A glutamate on a loop of the target, the CdiI immunity protein domain-containing protein from Pseudomonas, meets side chains from two different helices of the starting minibinder. Every structure and binding effect described here is a computational prediction, not a measurement.

Target: MSARFPALFQFLAGYFHEDWSCDHESEDDVVRSFVAESSPERISQVKDELQVVLRSIQSEEELQVFLFEEIGCSYYYPYAWPSGKAWLEHILSML

Starting design: SEEELLERLRAALDKALEKAAEELVEEYFESREESGEPINVPTLKPFAKKFIRGIIQDILDEHEVDIKTKEGKRARRMLYVAYYDHAWEAMQ

In silico complex, binder last:
Amino acid sequence: MSARFPALFQFLAGYFHEDWSCDHESEDDVVRSFVAESSPERISQVKDELQVVLRSIQSEEELQVFLFEEIGCSYYYPYAWPSGKAWLEHILSML
Amino acid sequence: SEEELLERLRAALDKALEKAAEELVEEYFESREESGEPINVPTLKPFAKKFIRGIIQDILDEHEVDIKTKEGKRARRMLYVAYYDHAWEAMQ
């Protein structure tokens, strides 16, 4: 439930907003913008919540429901990533 | 300054969102009448996303924000972040 992940929700829904692909060269560029514009405290909170998600949601199907239906992230990661886990771990490495 | 512009855009968004729920519902029902498609909960959420995208675009246009610039793209991003802060608070 996205109610458990306030900072991750704002990051994934807000930074990967409905027009993100018009404004950014890549999904990584979105993450770089978040890191550049956010306080260390906000970045740390997103990192912590993302780690909880990766530990608690183990199946690809459940992760897709979380990202696309509960969060409403506008980036369709399967175009470029073999799994949601792979994409989210990559994000973690950038935070 | 960029900070002054962002404050004005955020204020415009706050004002637009005061009436957003009523306007969203009204426009949703009008859309269903024009298309002949049924009124139901599963189709409301994607309509709401399209609705807010239109509000944000109108605000940017009214303040003559050039979304081709780095500054304009940041302004759009900050409006979406502000909207999703409101959406989060509403779900509490």

That glutamate is E18. It shares an acidic stretch of the target with D19 and D23, while the target's P6, F9 and A13 offer nonpolar surface. The binder faces these with helices 2 and 3. Each round makes substitutions in the working design, the best so far, and is compared with it.

## Round 1: L9K

L9K, in binder helix 1, ranks higher and enters the working design. Neither side chain keeps contact with the target, so the effect is presumably indirect. In helix 2, the binder's K45 gives up a hydrogen bond to the backbone of target E69. It takes over from binder K49 both a salt bridge with target E18 and a hydrogen bond to the backbone of target G72.

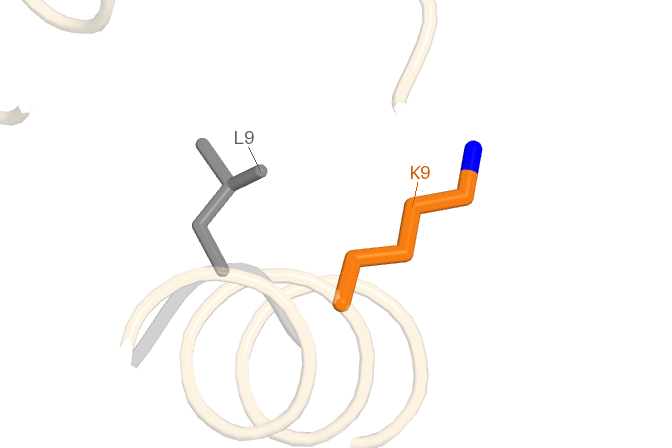
L9K with the old binder laid onto the new pose, old side chain gray and new orange; target residues, blue in other close-ups, are too distant to be drawn. These views use one predicted model apiece and draw its polar contacts as dashes; the text counts only contacts that most of the models share.

## Round 2: K45R

With K45R in helix 2, predicted affinity is much lower. Arginine still lies against the target's E18 and G72, but trades the salt bridge and the hydrogen bonds to G72 and S74 for a bond to the backbone of target F68. Its broad, flat tip may fit poorly where lysine's compact one reaches several partners.

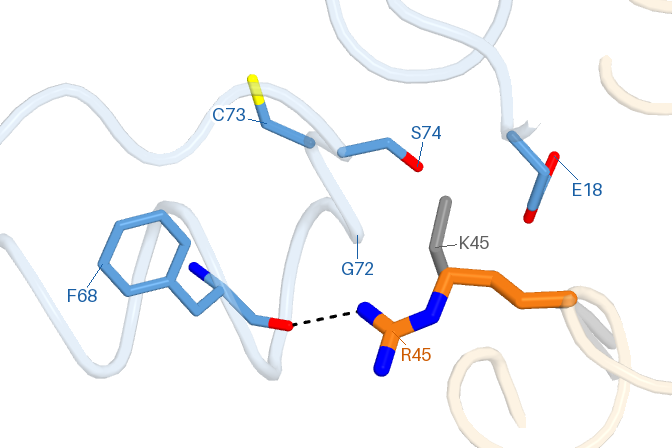
K45R with target E18, F68, G72 and S74.

## Round 3: M78A

Shortening a helix 3 side chain with M78A brings a large predicted loss. Methionine only grazes the target's Y15 and E37, and alanine reaches neither. Such light contacts hardly explain the result, though methionine may also support the binder's own structure.

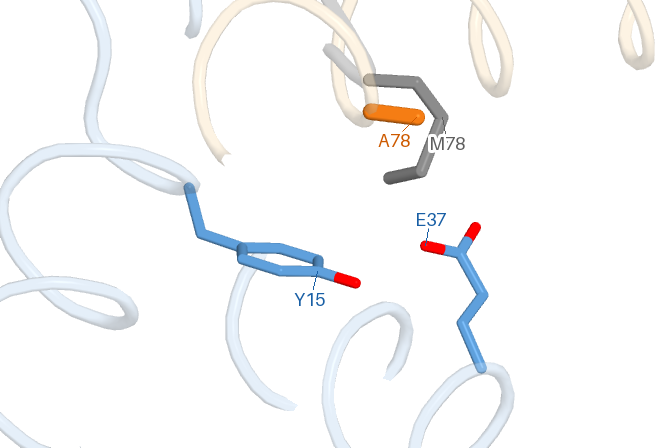
M78A with target Y15 and E37.

## Round 4: P46K and D85S

Together, P46K in helix 2 and D85S in helix 3 are predicted to be advantageous, and both are kept. Position 46 stays clear of the target, while serine preserves aspartate's hydrogen bond to target Q10. Elsewhere, binder R53 settles against target D19, and binder R76 against target H17. Removing a helical proline could help, as could shedding negative charge near an acidic target, but the two effects cannot be separated.

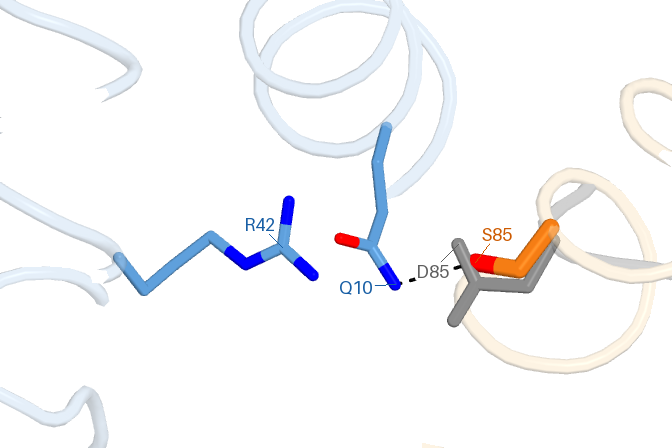
D85S with target Q10 and R42.

## Round 5: A12K and K19E

A12K and K19E leave the ranking about the same and are not kept. Both lie in binder helix 1 and make no lasting target contact before or after, which may be why their charges matter little.

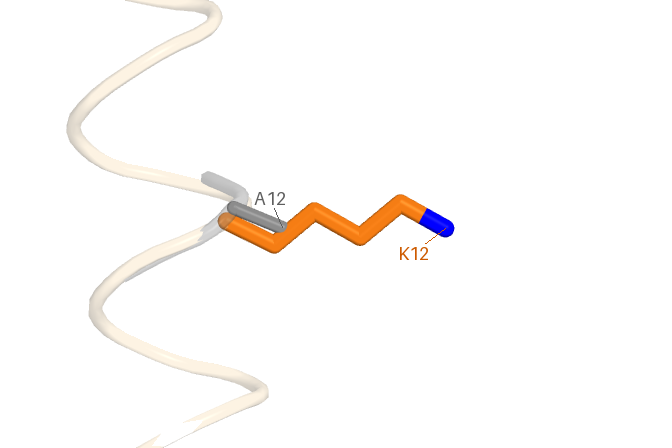
A12K, with no target residue near enough to draw.

## Round 6: K73L

Predicted binding is weaker with K73L in helix 3. Leucine rests against the target's D23, just as lysine does. A positive charge probably suits that acidic neighbor better than a hydrocarbon, even without a salt bridge.

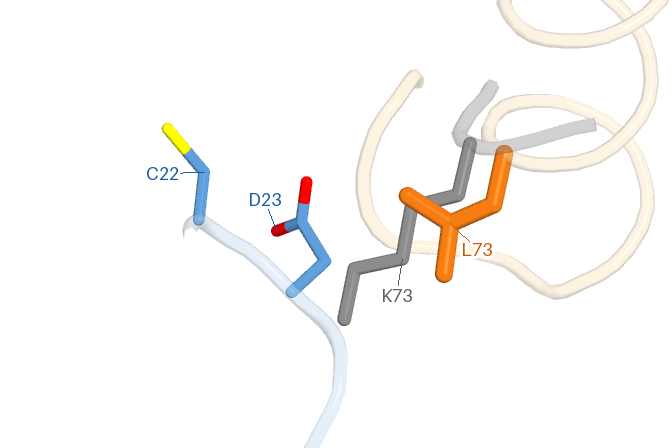
K73L with target C22 and D23.

## Round 7: I55A and A87Y

The pair I55A and A87Y is predicted to be tolerated, with no clear gain, and the working design stands. Position 55 in helix 2 is out of contact either way. Tyrosine at 87 in helix 3 reaches the target's F9, which alanine does not, but a cost from shrinking the isoleucine could be masking a benefit.

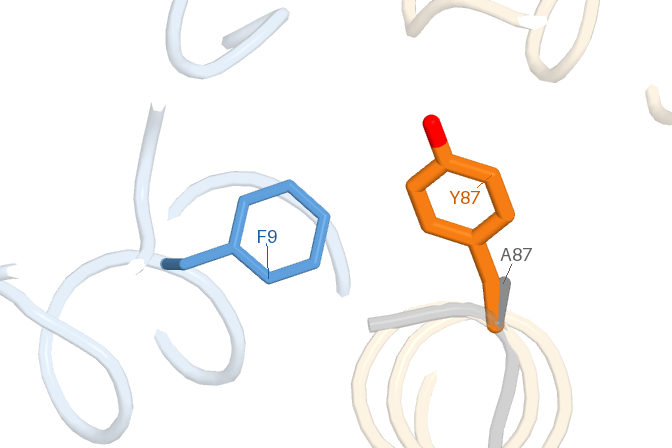
A87Y with target F9.

## Round 8: K73R, R74K and R77Q

Making K73R, R74K and R77Q together in helix 3 ranks lower. The first two preserve both charge and contacts, with target D23 and, faintly, E37. Glutamine at 77 stays against target Y15 and hydrogen-bonds to H24, S33 and E37, but cannot form arginine's salt bridge with E37. Binder R76 also leaves target H17. The lost charge may contribute, although no substitution is isolated.

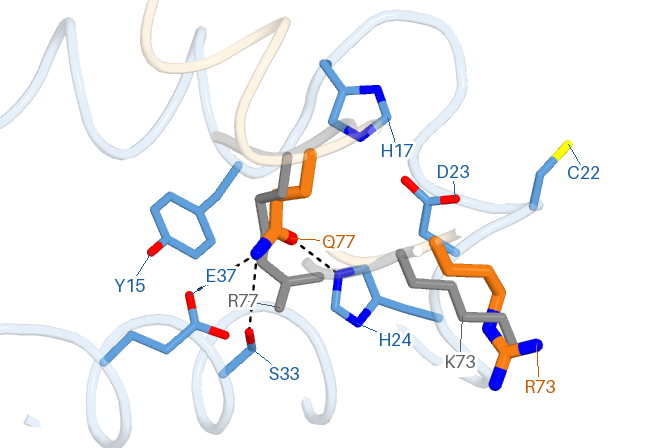
R77Q and K73R with target Y15, D23, H24, S33 and E37.

## Round 9: R74Y, R76F and Y80R

R74Y, R76F and Y80R, all in helix 3, are predicted to be very damaging. The complex is too uncertain for new contacts to be read. In the working design, R74 brushes target E37, R76 forms a salt bridge with target D23, and Y80 lies along target H17 and E18 while hydrogen-bonding to D19. Replacing arginines with aromatic rings beside acidic residues is a plausible cause, but Y80R may share the blame.

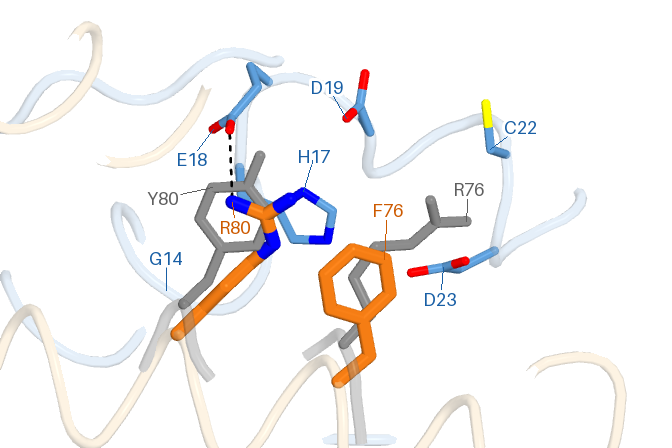
Y80R and R76F with target H17, E18, D19 and D23.

## Round 10: A87Y

On its own, A87Y leaves predicted affinity essentially unchanged and is not adopted. The helix 3 tyrosine touches the target's M1 and F9, where alanine touches nothing. Extra contact here evidently adds little, so I55A was probably hiding no benefit in round 7.

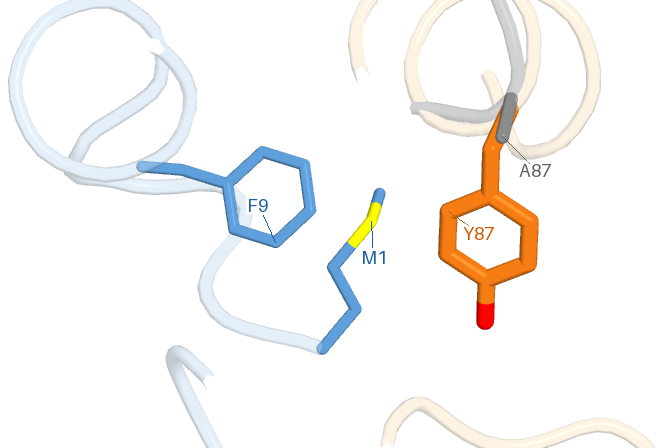
A87Y with target M1 and F9.

## Round 11: K45N, R53K and W88F

The combination of K45N, R53K and W88F ranks far lower. In helix 2, the short, neutral asparagine only skims target G72, losing lysine's salt bridge and hydrogen bonds, and K53 loses arginine's salt bridge with target D19. In helix 3, phenylalanine still covers target A3, P6 and F9, but lacks the ring NH that bonds to the backbone of S2. Binder Y80 also loses its hydrogen bond to target D19. Any of these polar losses could matter.

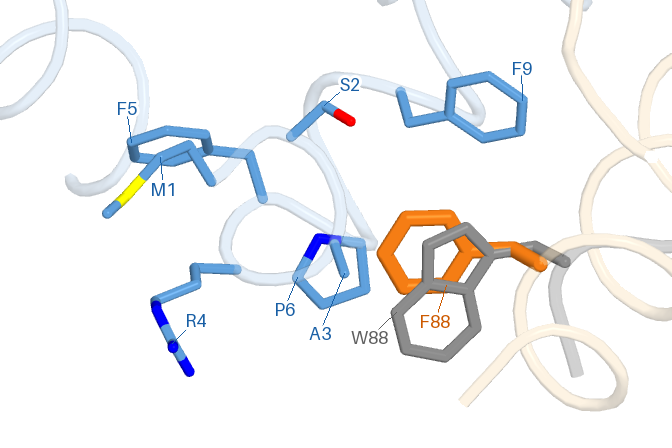
W88F with target S2, A3, P6 and F9.

## Round 12: F51Y and E64G

Predicted binding holds about steady with F51Y and E64G, and neither is kept. The added hydroxyl in helix 2 and the removed side chain in a binder loop both fall outside the interface.

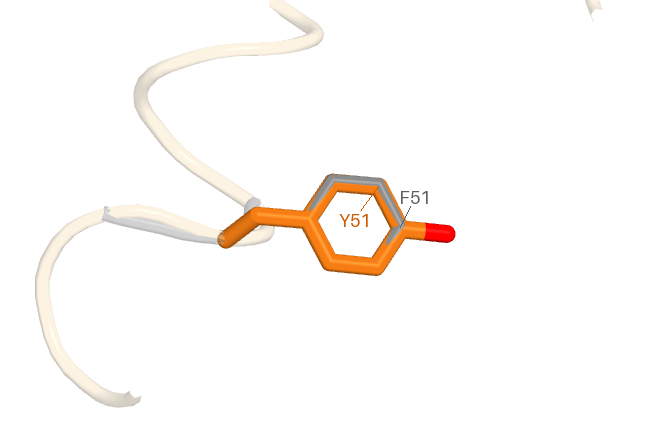
F51Y, with no target residue within drawing range.

## Round 13: L5E and K49L

L5E and K49L produce no clear predicted gain or loss, so the working design stays. Position 5 in helix 1 makes no target contact. In helix 2, leucine rests against target E18, which lysine only brushes. The charge at 49 seems dispensable, perhaps because binder K45 has supplied the salt bridge since round 1.

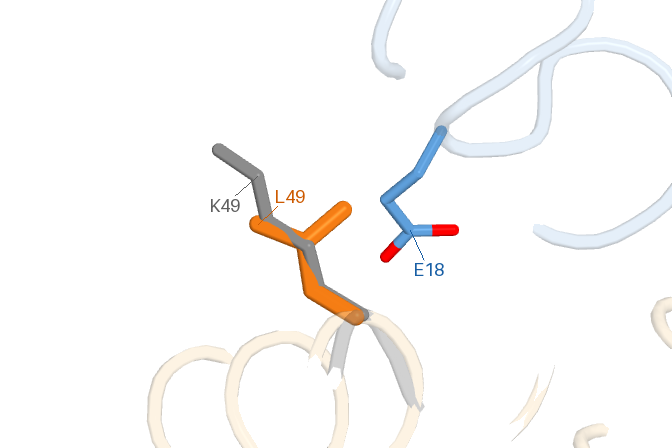
K49L with target E18.

## Round 14: E2R and F51Y

With E2R and F51Y, the design ranks about level, and both are set aside. Neither the reversed charge in helix 1 nor the helix 2 tyrosine engages the target, and nor do the residues they replace.

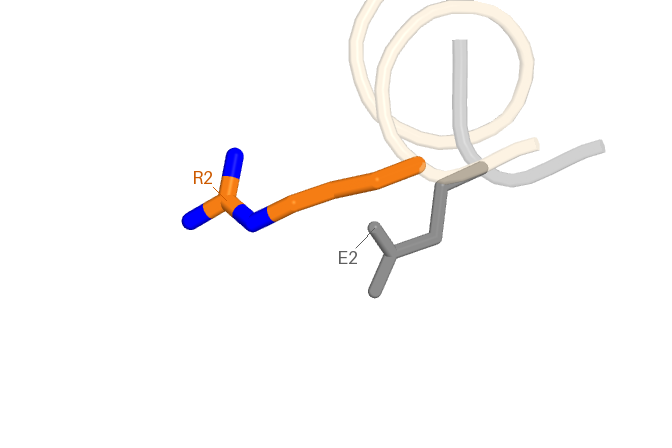
E2R, with no target residue close enough to show.

## Round 15: K45R and Y84W

Predicted affinity is far lower for K45R with Y84W. This time the helix 2 arginine keeps the salt bridge to target E18 and the backbone bond to G72, but again misses S74. In helix 3, tryptophan covers target F9 and A13 but loses tyrosine's hydrogen bond to E18, and binder S85 lets go of target Q10. Since K45R alone brings a large predicted loss, the cost of Y84W is unknown.

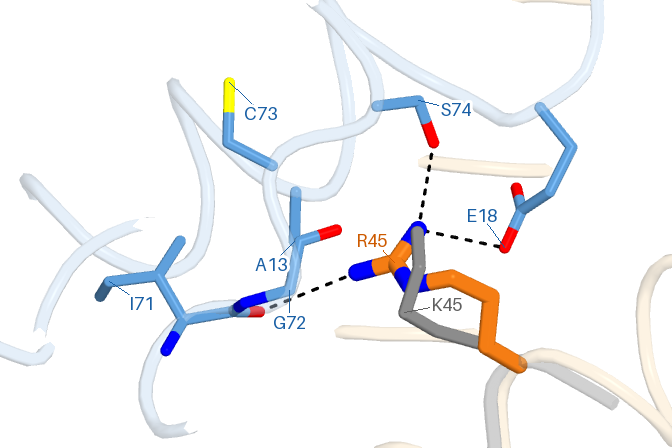
K45R with target E18, G72 and S74.

## Round 16: R76E

Reversing a helix 3 charge with R76E is predicted to be severely damaging. Arginine lies against the target's H17 and D19 and pairs with D23, whereas glutamate puts a negative charge close to both aspartates. Repulsion is the likely cause, and the disturbance spreads: binder Y80 loses its contact with target E18 and its hydrogen bond to D19.

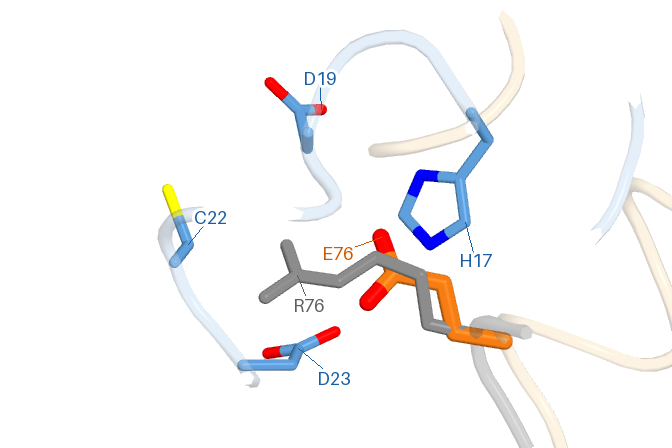
R76E with target H17, D19 and D23.

## Round 17: R77Y

R77Y, in helix 3, ranks much lower. No reliable arrangement of the complex emerges, so the tyrosine's contacts are unknown. Arginine touches target Y15, hydrogen-bonds to H24 and forms a salt bridge with E37, and a rigid ring may be hard to fit among those neighbors.

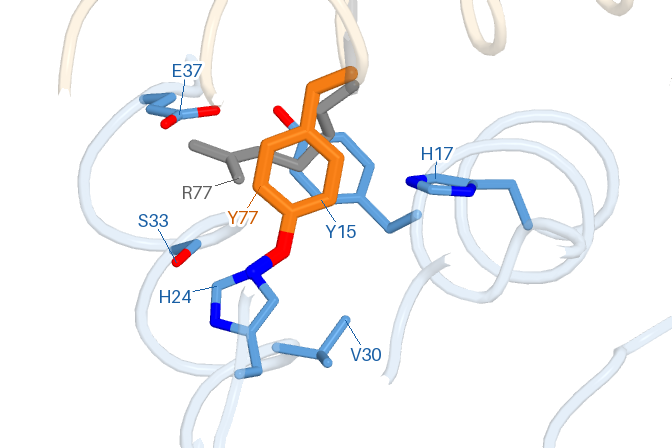
R77Y with target Y15, H17, H24 and E37.

## Round 18: P42Q, R77A and Y80M

P42Q, R77A and Y80M bring a predicted gain, and all three are kept. In helix 2, where proline only grazes target E69, glutamine hydrogen-bonds to the backbone of target F68, and binder V41 now nestles against target F9, I71 and G72. In helix 3, alanine keeps contact with target Y15 while giving up arginine's polar bonds. Methionine lies against target G14 and H17, without tyrosine's bond to D19.

Closer seating of helix 2 may outweigh those losses, though no single substitution can be credited. The salt bridge at 77 is dispensable in this combination, which suggests that bulk was at least part of the problem with R77Y.

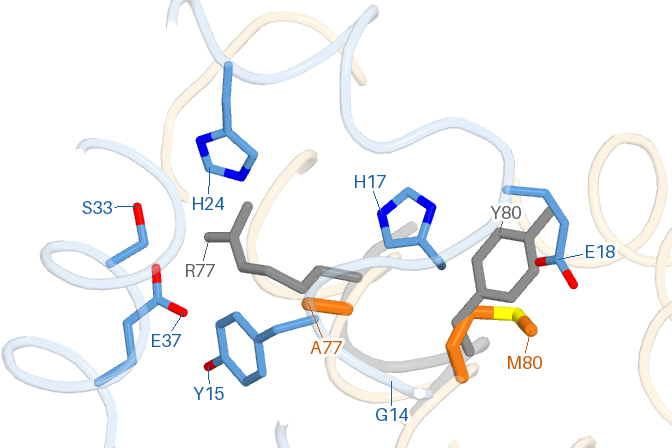
R77A and Y80M with target G14, Y15, H17, H24 and E37.

## What the target wants

The best design overall carries L9K, P42Q, P46K, R77A, Y80M and D85S. It ranks far higher than the start, and its interface is predicted with confidence.

Final design: SEEELLERKRAALDKALEKAAEELVEEYFESREESGEPINVQTLKKFAKKFIRGIIQDILDEHEVDIKTKEGKRARAMLMVAYYSHAWEAMQ

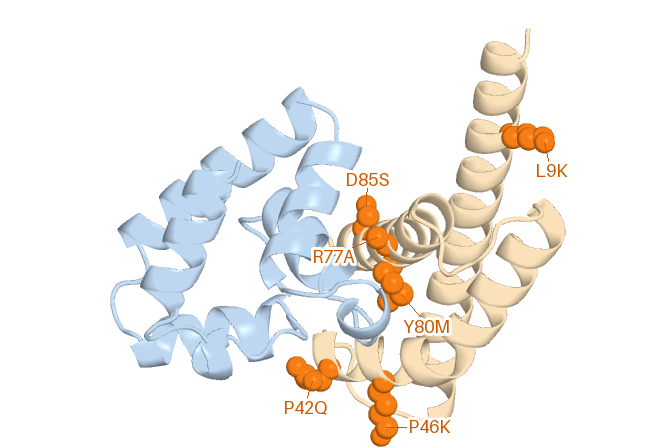
The final complex, target pale blue and binder pale orange, with side chains that differ from the start as orange spheres.

The predictions favor positive side chains along the target's acidic stretch. The clearest cases are lysine at binder position 45, reaching target E18, G72 and S74, and arginine at 76, between target D19 and D23. Binder K73 also suits D23, and R53 pairs with D19, although R53 is never changed alone.

They also favor keeping methionine at binder position 78, beside target Y15. Binder V41, V81, Y84 and W88 supply nonpolar cover across target P6, F9, A13 and G14, with Y84 and W88 adding hydrogen bonds. Binder Q42, A77, M80 and S85 are supported only in combination.

The substitutions to avoid, on these predictions, are arginine at 45, leucine at 73, glutamate at 76, tyrosine at 77 and alanine at 78. Adding a ring at 87 brings no clear predicted gain.